# Reading an antibody interface on a pyruvate dehydrogenase subunit

A methionine, flexible and hydrophobic, began the target chain and lay at one edge of the binding site. The target was a sequence from the dihydrolipoyllysine-residue acetyltransferase component of a bacterial pyruvate dehydrogenase complex, and the binder was an antibody Fv.

Target: MMVTVKLPKLGELAEMAVLLEWRCAPGDVVVEGQALAEMETDKVTTDLPSPVAGKVVELLAGIDDEMTVGDPLLRIDTA

Starting design: VH: QVQLKQSGPGLVQPSQSLSITCTVSGFSLTKFQIHWVRQSPGKGLEWLGVIWKKGSKEYNTPFTSRLSINKDNSKSQVFFKMNSLQSNDTAIYYCARNDDDDYDIMLYWGQGTLVTVSA VL: DILLTQSPVILSVSPGERVSFSCRASQSVSNYLHWYQQRTNGSPRLLIKYASTLVDGIPSRFSGSGSGTDFTLSINSVESEDIADYYCQQVLSEVLTFGAGTKLELK

Predicted structure:
Amino acid sequence: MMVTVKLPKLGELAEMAVLLEWRCAPGDVVVEGQALAEMETDKVTTDLPSPVAGKVVELLAGIDDEMTVGDPLLRIDTA
Amino acid sequence: QVQLKQSGPGLVQPSQSLSITCTVSGFSLTKFQIHWVRQSPGKGLEWLGVIWKKGSKEYNTPFTSRLSINKDNSKSQVFFKMNSLQSNDTAIYYCARNDDDDYDIMLYWGQGTLVTVSA
Amino acid sequence: DILLTQSPVILSVSPGERVSFSCRASQSVSNYLHWYQQRTNGSPRLLIKYASTLVDGIPSRFSGSGSGTDFTLSINSVESEDIADYYCQQVLSEVLTFGAGTKLELK
């Protein structure tokens, strides 16, 4: 099944985040909970965890993109 | 205070197009996404698609060739258009909004628009 | 698409009884499963988000449990206002899907 990973709420008051670095690439096999990207909010830097195990298909955001909750980040195929 | 109001019921001839306007109040379309769901006796609740706060769209696979969702943020309106209707497209059509914290829930719903496609 | 199978199709209970609704997913959806209530002539109403989190304003007699493929909605003491159809929804896949519903009725 195809899963679009979207920016979750990274902190109680965090309304936006900046994508600092990808920790995966298209073709990589990832596990649930694996750090996929490094995100920066106005308060902290934190990792984006994968919601599923699968193969990374496509990255949808670029380094330094400003993002808000629900913005698409990448696609994972769980098949 | 959050409200989603849909244009009224419709009778549509086979092969014609359906247009529904979802007019929102109490929030900005620049900060929330709007989902579209229909409910029919044959298929129950069926997710049709979403327009994201930044304007990109995702459609359920069977509808990609005939569904178009657009919006006008300044008028607080979301426009649902579906082409080539057949009798099995008879359903109640809903628009729905997510929550502040949870982008993947449907917390606030429109009243529904009954669409009947004549045989 | 992820198939959600709800059982039973109809639950008939007396007021005050405990009732449970089953939803089974064709593949794991982790905790990305929501529950809705729909009364006659009403729009769907979100009850439970992420399998077990009660939505603000929903009575505490509603609860949810499960993860992966097997999920349960429970009402610990049914009231007459709970007469409705109940639907599960998964939101993990790009294509969102609903179960076919369970109708709750009074004996």

All structures and binding outcomes here were predictions, and none was checked by experiment. Residues are numbered sequentially along each chain, without an antibody numbering scheme.

In the starting model, the light chain covered target Met1, and light-chain Glu94 lay along the target's first strand. The heavy chain met target Lys6, Lys9 and the loop from Thr68 to Asp71. At each step, a script made substitutions in the best design so far, called the template.

## Step 1: Heavy-chain E58L and light-chain S30T

Following these substitutions, the binder was predicted to hold the target far more tightly, and it became the template. Heavy-chain Glu58 in CDR-H2 had grazed target Lys6, whereas leucine made no steady contact. Light-chain position 30 in CDR-L1 traded a faint touch on target Glu32 for one on Pro51.

Elsewhere, heavy-chain Trp52 shifted from target Lys6 to Pro72, heavy-chain Asp104 settled against Lys6, and heavy-chain Lys54 gained a hydrogen bond to the target Glu66 backbone. Light-chain Glu94 lost its packing on target Val3. The benefit may have been indirect, and neither substitution could be credited alone.

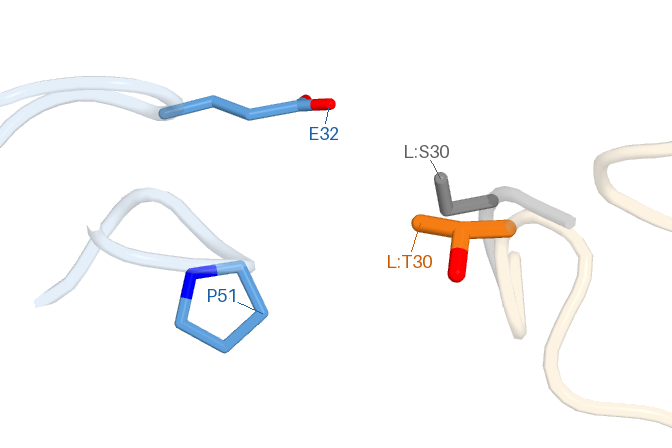
Light-chain S30T is shown with the old side chain in gray, the new one in orange, and target Glu32 and Pro51 in blue. The close-ups each come from a single predicted structure, whose polar contacts are dashed; some don't hold up in repeat predictions, and the text doesn't count them.

## Step 2: Heavy-chain D102T

The D102T variant seemed, in the model, to bind more strongly than the template, and it was carried forward. Aspartate at this CDR-H3 position had only brushed target Val69. Threonine rested against target Pro8, although heavy-chain Asp104 lost its packing on target Lys6. A neutral side chain with a methyl group probably suited the nonpolar proline ring better than a carboxylate did.

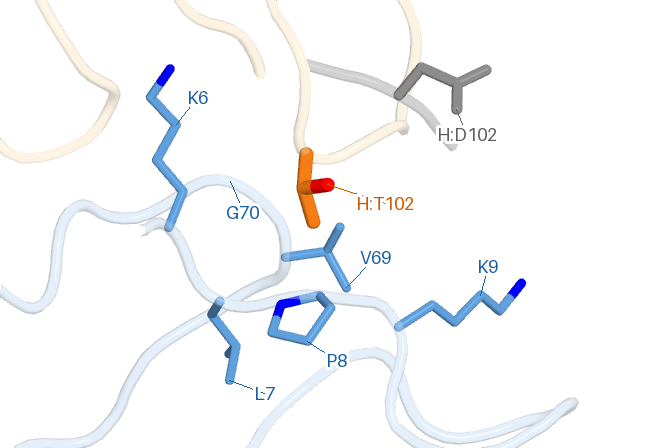
Heavy-chain D102T is shown near target Pro8 and Val69, with the old binder laid onto the new pose.

## Step 3: Heavy-chain K53F and D104E, light-chain S28G

These substitutions sharply lowered predicted affinity and were discarded. Heavy-chain Lys53 in CDR-H2 had hydrogen-bonded to target Thr68 and the Val69 backbone and formed a salt bridge with Asp71. Phenylalanine merely leaned on Asp71, and heavy-chain Trp52 lost target Pro72.

Heavy-chain Glu104 preserved the salt bridge to target Lys6, and light-chain position 28 still grazed target Met1. The likeliest cause was therefore position 53, where the ring offered neither charge nor a hydrogen-bond donor.

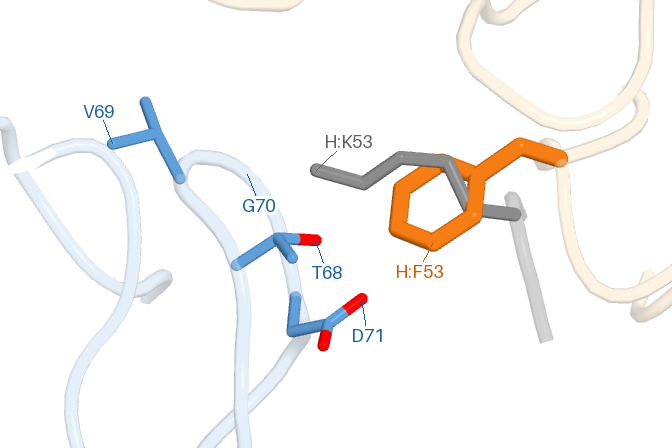
Heavy-chain K53F is shown beside target Thr68, Val69, Gly70 and Asp71.

## Step 4: Heavy-chain S56H and D100E, light-chain E94F

The computed affinity of this variant trailed far behind that of the template, which was retained. Light-chain Glu94 in CDR-L3 had lain against target Met2, sharing a backbone hydrogen bond with it, and had also made a hydrogen bond to Thr4 and a salt bridge with Arg75. Heavy-chain Ser56 and Asp100 had only skimmed target Pro72 and Val69, respectively.

The variant could not be placed reliably, so its contacts were unknown. Losing the glutamate was a plausible cause, though not an isolated one.

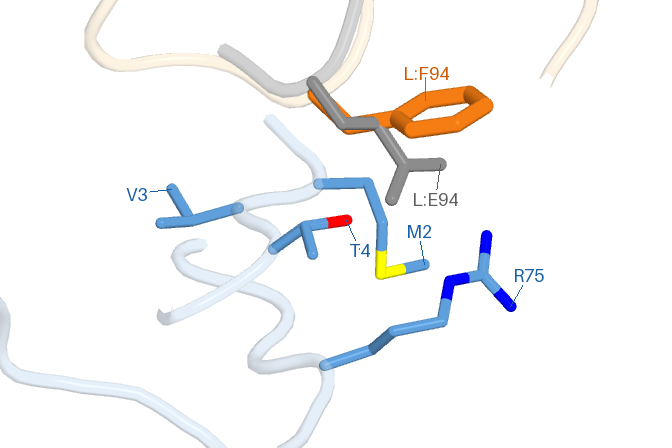
Light-chain E94F is shown near target Met2, Thr4 and Arg75, with the variant laid onto the template's pose.

## Step 5: Heavy-chain D101Y and T102S, light-chain E94G

With these substitutions, affinity was expected to fall steeply, and the template stood. No dependable pose emerged. Glycine could not reproduce the side-chain bonds of light-chain Glu94, and serine lacked the methyl group that heavy-chain Thr102 may have used against target Pro8. Heavy-chain Asp101, in marginal contact with target Val69, became much bulkier. Any of these changes could have contributed.

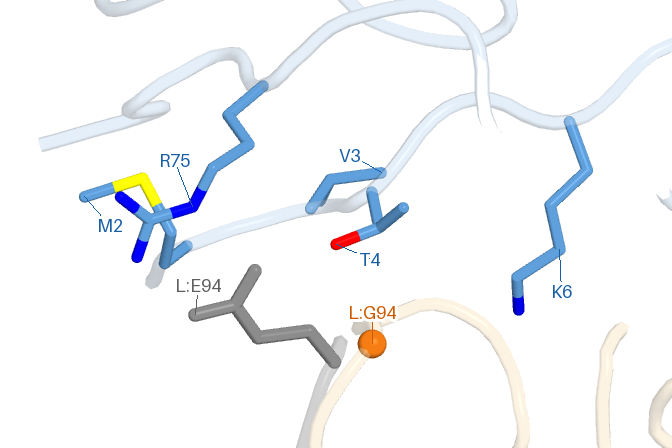
Light-chain E94G is shown near target Met2, Thr4 and Arg75, with the variant overlaid on the template's pose.

## Step 6: Light-chain S28N, L92I and S93D

This variant was modelled as a weaker binder and was set aside. In CDR-L3, light-chain Ile92 met target Met1, Val3 and Val52 as leucine had, and light-chain Asp93 stayed against Met1. Light-chain position 28 still only brushed that methionine. The contacts did not explain the loss, although altered branching or a charge beside a hydrophobic patch might have mattered.

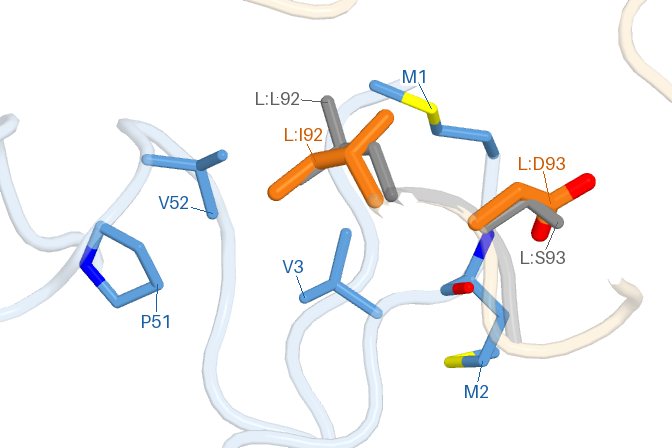
Light-chain L92I and S93D are shown with target Met1, Val3 and Val52.

## Step 7: Heavy-chain W52Y and K53R, light-chain T30S

Following these substitutions, the binder was predicted to bind more tightly, and it became the new template. Heavy-chain Tyr52 reached target Lys6 as well as Pro72. Heavy-chain Arg53 kept the hydrogen bond to target Thr68 and the salt bridge with Asp71 and now packed against both, while giving up the Val69 backbone bond. Its broad guanidinium group plausibly added surface while preserving charge.

Heavy-chain Gln33 gained a hydrogen bond to the target Gly70 backbone, and heavy-chain Lys54 lost its bridge to Asp71. Light-chain position 30 returned to serine, with no steady contact either way. The credit belonged to the set as a whole.

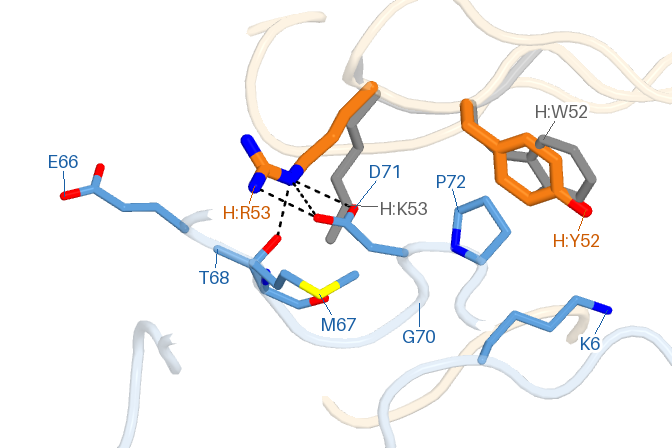
Heavy-chain W52Y and K53R are shown with target Lys6, Thr68, Asp71 and Pro72.

## Step 8: Heavy-chain D104S

In the prediction, the D104S variant seemed to bind about as strongly as the template, which kept its aspartate. This CDR-H3 position exchanged packing and a salt bridge with target Lys6 for a hydrogen bond. Heavy-chain Thr102 gained a bond to the target Leu7 backbone, while heavy-chain Asp101 and Tyr103 lost their contacts with target Lys9 and Lys6, respectively. The new bonds may have compensated, or the salt bridges may have been worth little, as often happens where water competes.

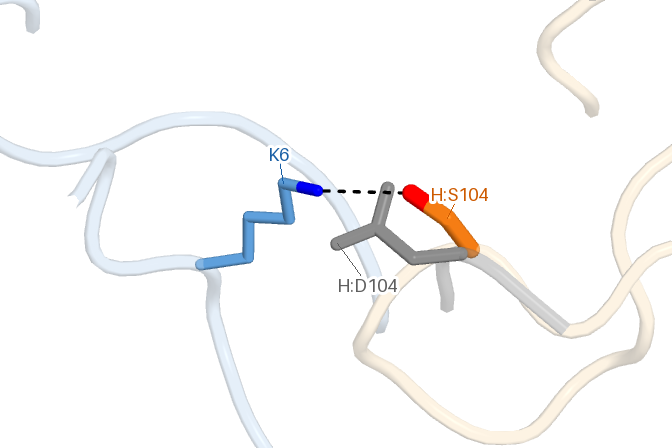
Heavy-chain D104S is shown beside target Lys6.

## Step 9: Heavy-chain Y103F and light-chain V95Q

This pair left predicted affinity essentially unchanged and was not adopted. Heavy-chain Phe103 still lay against target Lys6 but no longer met Gly70, and heavy-chain Asp101 lost its packing on target Lys9. Light-chain position 95 had no steady contact before or after. The tyrosine hydroxyl thus appeared dispensable.

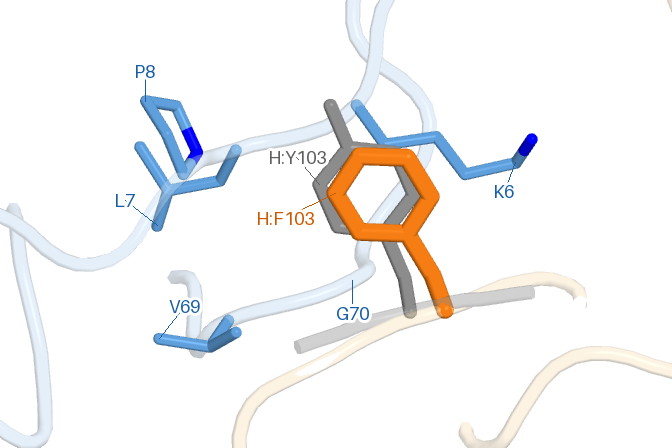
Heavy-chain Y103F is shown near target Lys6 and Gly70.

## Step 10: Heavy-chain Y52L and light-chain V29I

The modelled affinity conferred by these substitutions roughly equalled that of the template, which stayed in place. Heavy-chain Leu52 covered target Lys6 and Pro72 as tyrosine had, suggesting that an aromatic ring was unnecessary. Light-chain position 29 made no lasting contact in either form.

Heavy-chain Lys54 regained its bridge to target Asp71, and heavy-chain Tyr103 added contacts with target Leu7 and the Lys6 backbone. Heavy-chain Gln33 lost its bond to target Gly70.

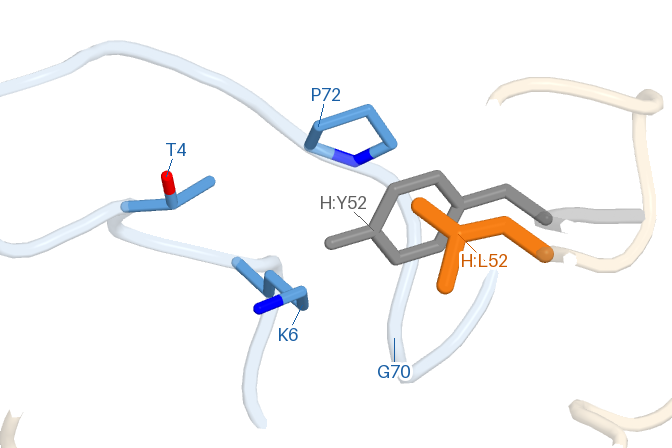
Heavy-chain Y52L is shown with target Lys6 and Pro72.

## Step 11: Heavy-chain Q33F, R53G and L58N

With this set, affinity was expected to decrease greatly, and the variant was dropped. Glycine at heavy-chain position 53 lost all of arginine's contacts with target Thr68 and Asp71. Heavy-chain Phe33 in CDR-H1 replaced a hydrogen bond to target Gly70 with simple packing, and heavy-chain position 58 lost a faint touch on target Thr4. As in step 3, removing polar partners from this target loop was the probable cost.

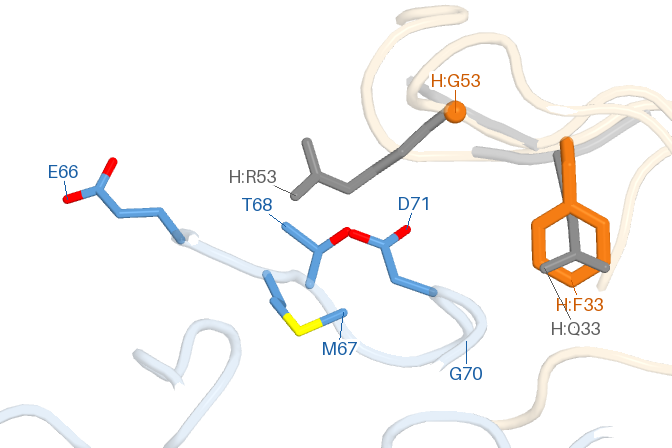
Heavy-chain R53G and Q33F are shown with target Thr68, Gly70 and Asp71.

## Step 12: Heavy-chain R53K and K54H, light-chain L92F

This variant behaved computationally as a severely compromised binder and was not kept. It had no reliable pose to inspect. Lysine had served at heavy-chain position 53 in earlier templates, so suspicion fell on the other substitutions. Histidine may have failed to reach the target Glu66 backbone as heavy-chain Lys54 had, or phenylalanine may have crowded the patch of target Met1, Val3 and Val52 that light-chain Leu92 had occupied.

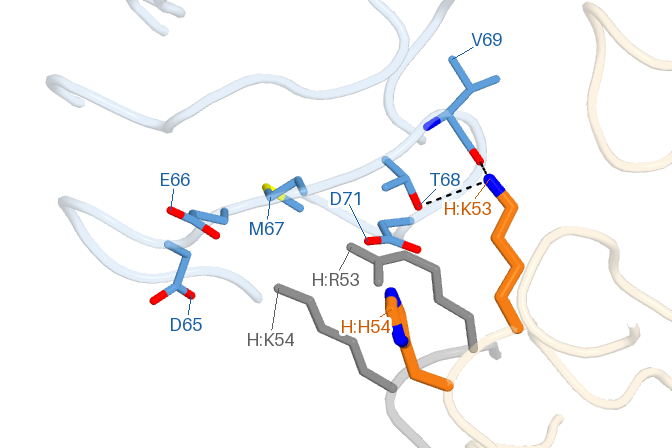
Heavy-chain R53K and K54H are shown near target Glu66, Thr68 and Asp71.

## Step 13: Light-chain E94R

Following E94R, the binder was predicted to bind far less tightly, and the template was unchanged. Glutamate had engaged target Met2, Thr4 and Arg75, whereas the arginine variant found no convincing placement. This single substitution isolated the position's effect. A longer, positive side chain presumably replaced attraction to target Arg75 with repulsion.

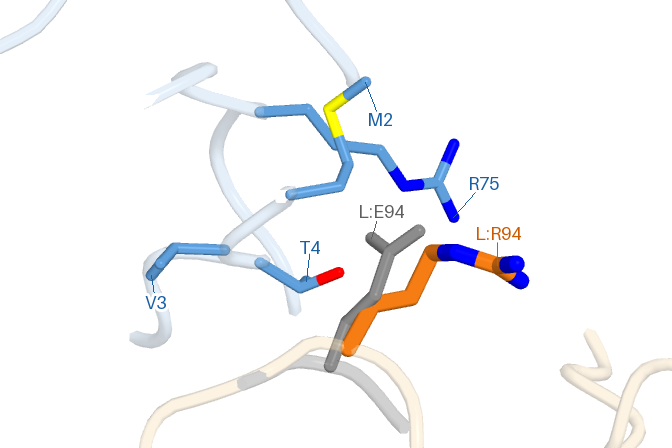
Light-chain E94R is shown with target Met2, Thr4 and Arg75.

## Step 14: Light-chain Q27W and E94A

This variant seemed, by computation, to bind much less strongly than the template and was rejected. Light-chain Ala94 kept the backbone hydrogen bond to target Met2 and packed against Met2 and Val3, but lost Thr4 and Arg75. Light-chain Trp27 touched target Met1 as glutamine had, while light-chain Leu92 lost that contact. Backbone pairing alone appeared insufficient, although the tryptophan may have shared the blame.

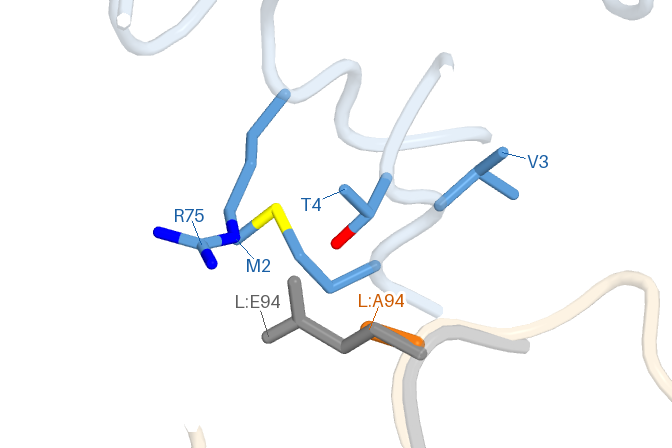
Light-chain E94A is shown beside target Met2, Val3, Thr4 and Arg75.

## Step 15: Light-chain L92M and E94R

These substitutions greatly lowered predicted affinity and were not carried forward. Light-chain Leu92 had covered target Met1, Val3 and Val52, and light-chain Glu94 had paired with target Arg75, but the variant gave no trustworthy pose. Because E94R alone had caused a large loss, little could be learned about the methionine.

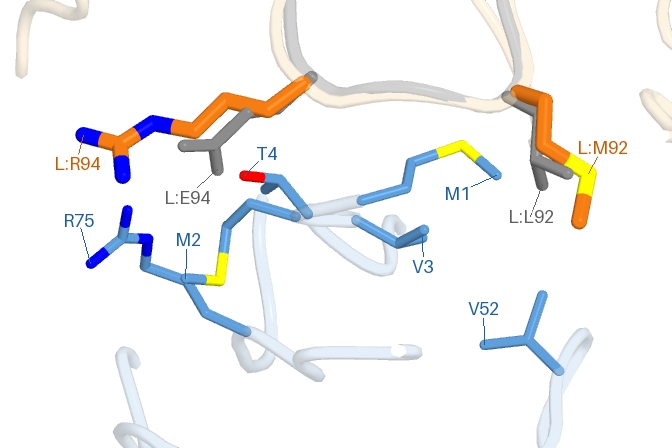
Light-chain L92M and E94R are shown near target Met1, Val52 and Arg75, with the variant laid onto the template's pose.

## The resulting design

The best design came from step 7 and was predicted to bind far better than the start, with a confidently modelled interface. It carried heavy-chain W52Y, K53R, E58L and D102T, and its light chain had returned to the starting sequence.

Final design: VH: QVQLKQSGPGLVQPSQSLSITCTVSGFSLTKFQIHWVRQSPGKGLEWLGVIYRKGSKLYNTPFTSRLSINKDNSKSQVFFKMNSLQSNDTAIYYCARNDDDTYDIMLYWGQGTLVTVSA VL: DILLTQSPVILSVSPGERVSFSCRASQSVSNYLHWYQQRTNGSPRLLIKYASTLVDGIPSRFSGSGSGTDFTLSINSVESEDIADYYCQQVLSEVLTFGAGTKLELK

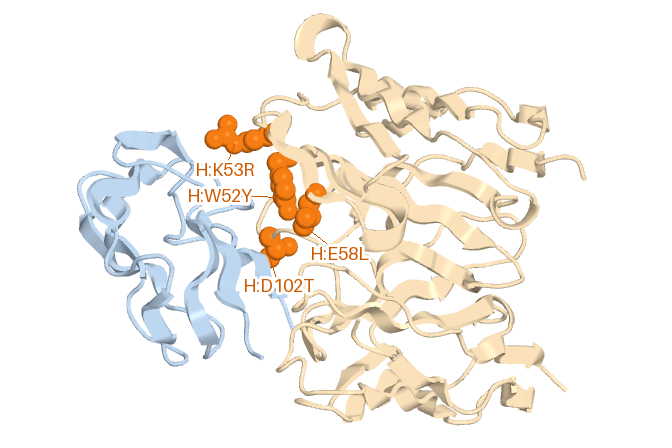
The whole final complex is shown with the target in pale blue, the binder in pale orange, and side chains that differ from the start as orange spheres.

## What the predictions favored

On the light chain, the predictions favored glutamate at position 94, pairing with the target Met2 backbone while engaging Thr4 and Arg75. Every variant carrying an aromatic, small or positive replacement fared far worse, though only arginine was tested alone. Leucine was the best-supported choice at light-chain position 92, against target Met1, Val3 and Val52, but its alternatives always came with other substitutions.

On the heavy chain, they favored a positive hydrogen-bond donor, arginine or lysine, at position 53 facing target Thr68 and Asp71, with lysine kept beside it at position 54. Threonine was preferred to aspartate at heavy-chain position 102, next to target Pro8. There was more freedom elsewhere in that chain: position 52 accepted tyrosine or leucine, position 103 tyrosine or phenylalanine, and position 104 aspartate or serine.

The changes to avoid, on these predictions, were removing or reversing the negative charge facing target Arg75, stripping the positive partner from target Asp71 and, less certainly, adding bulk or charge around target Met1.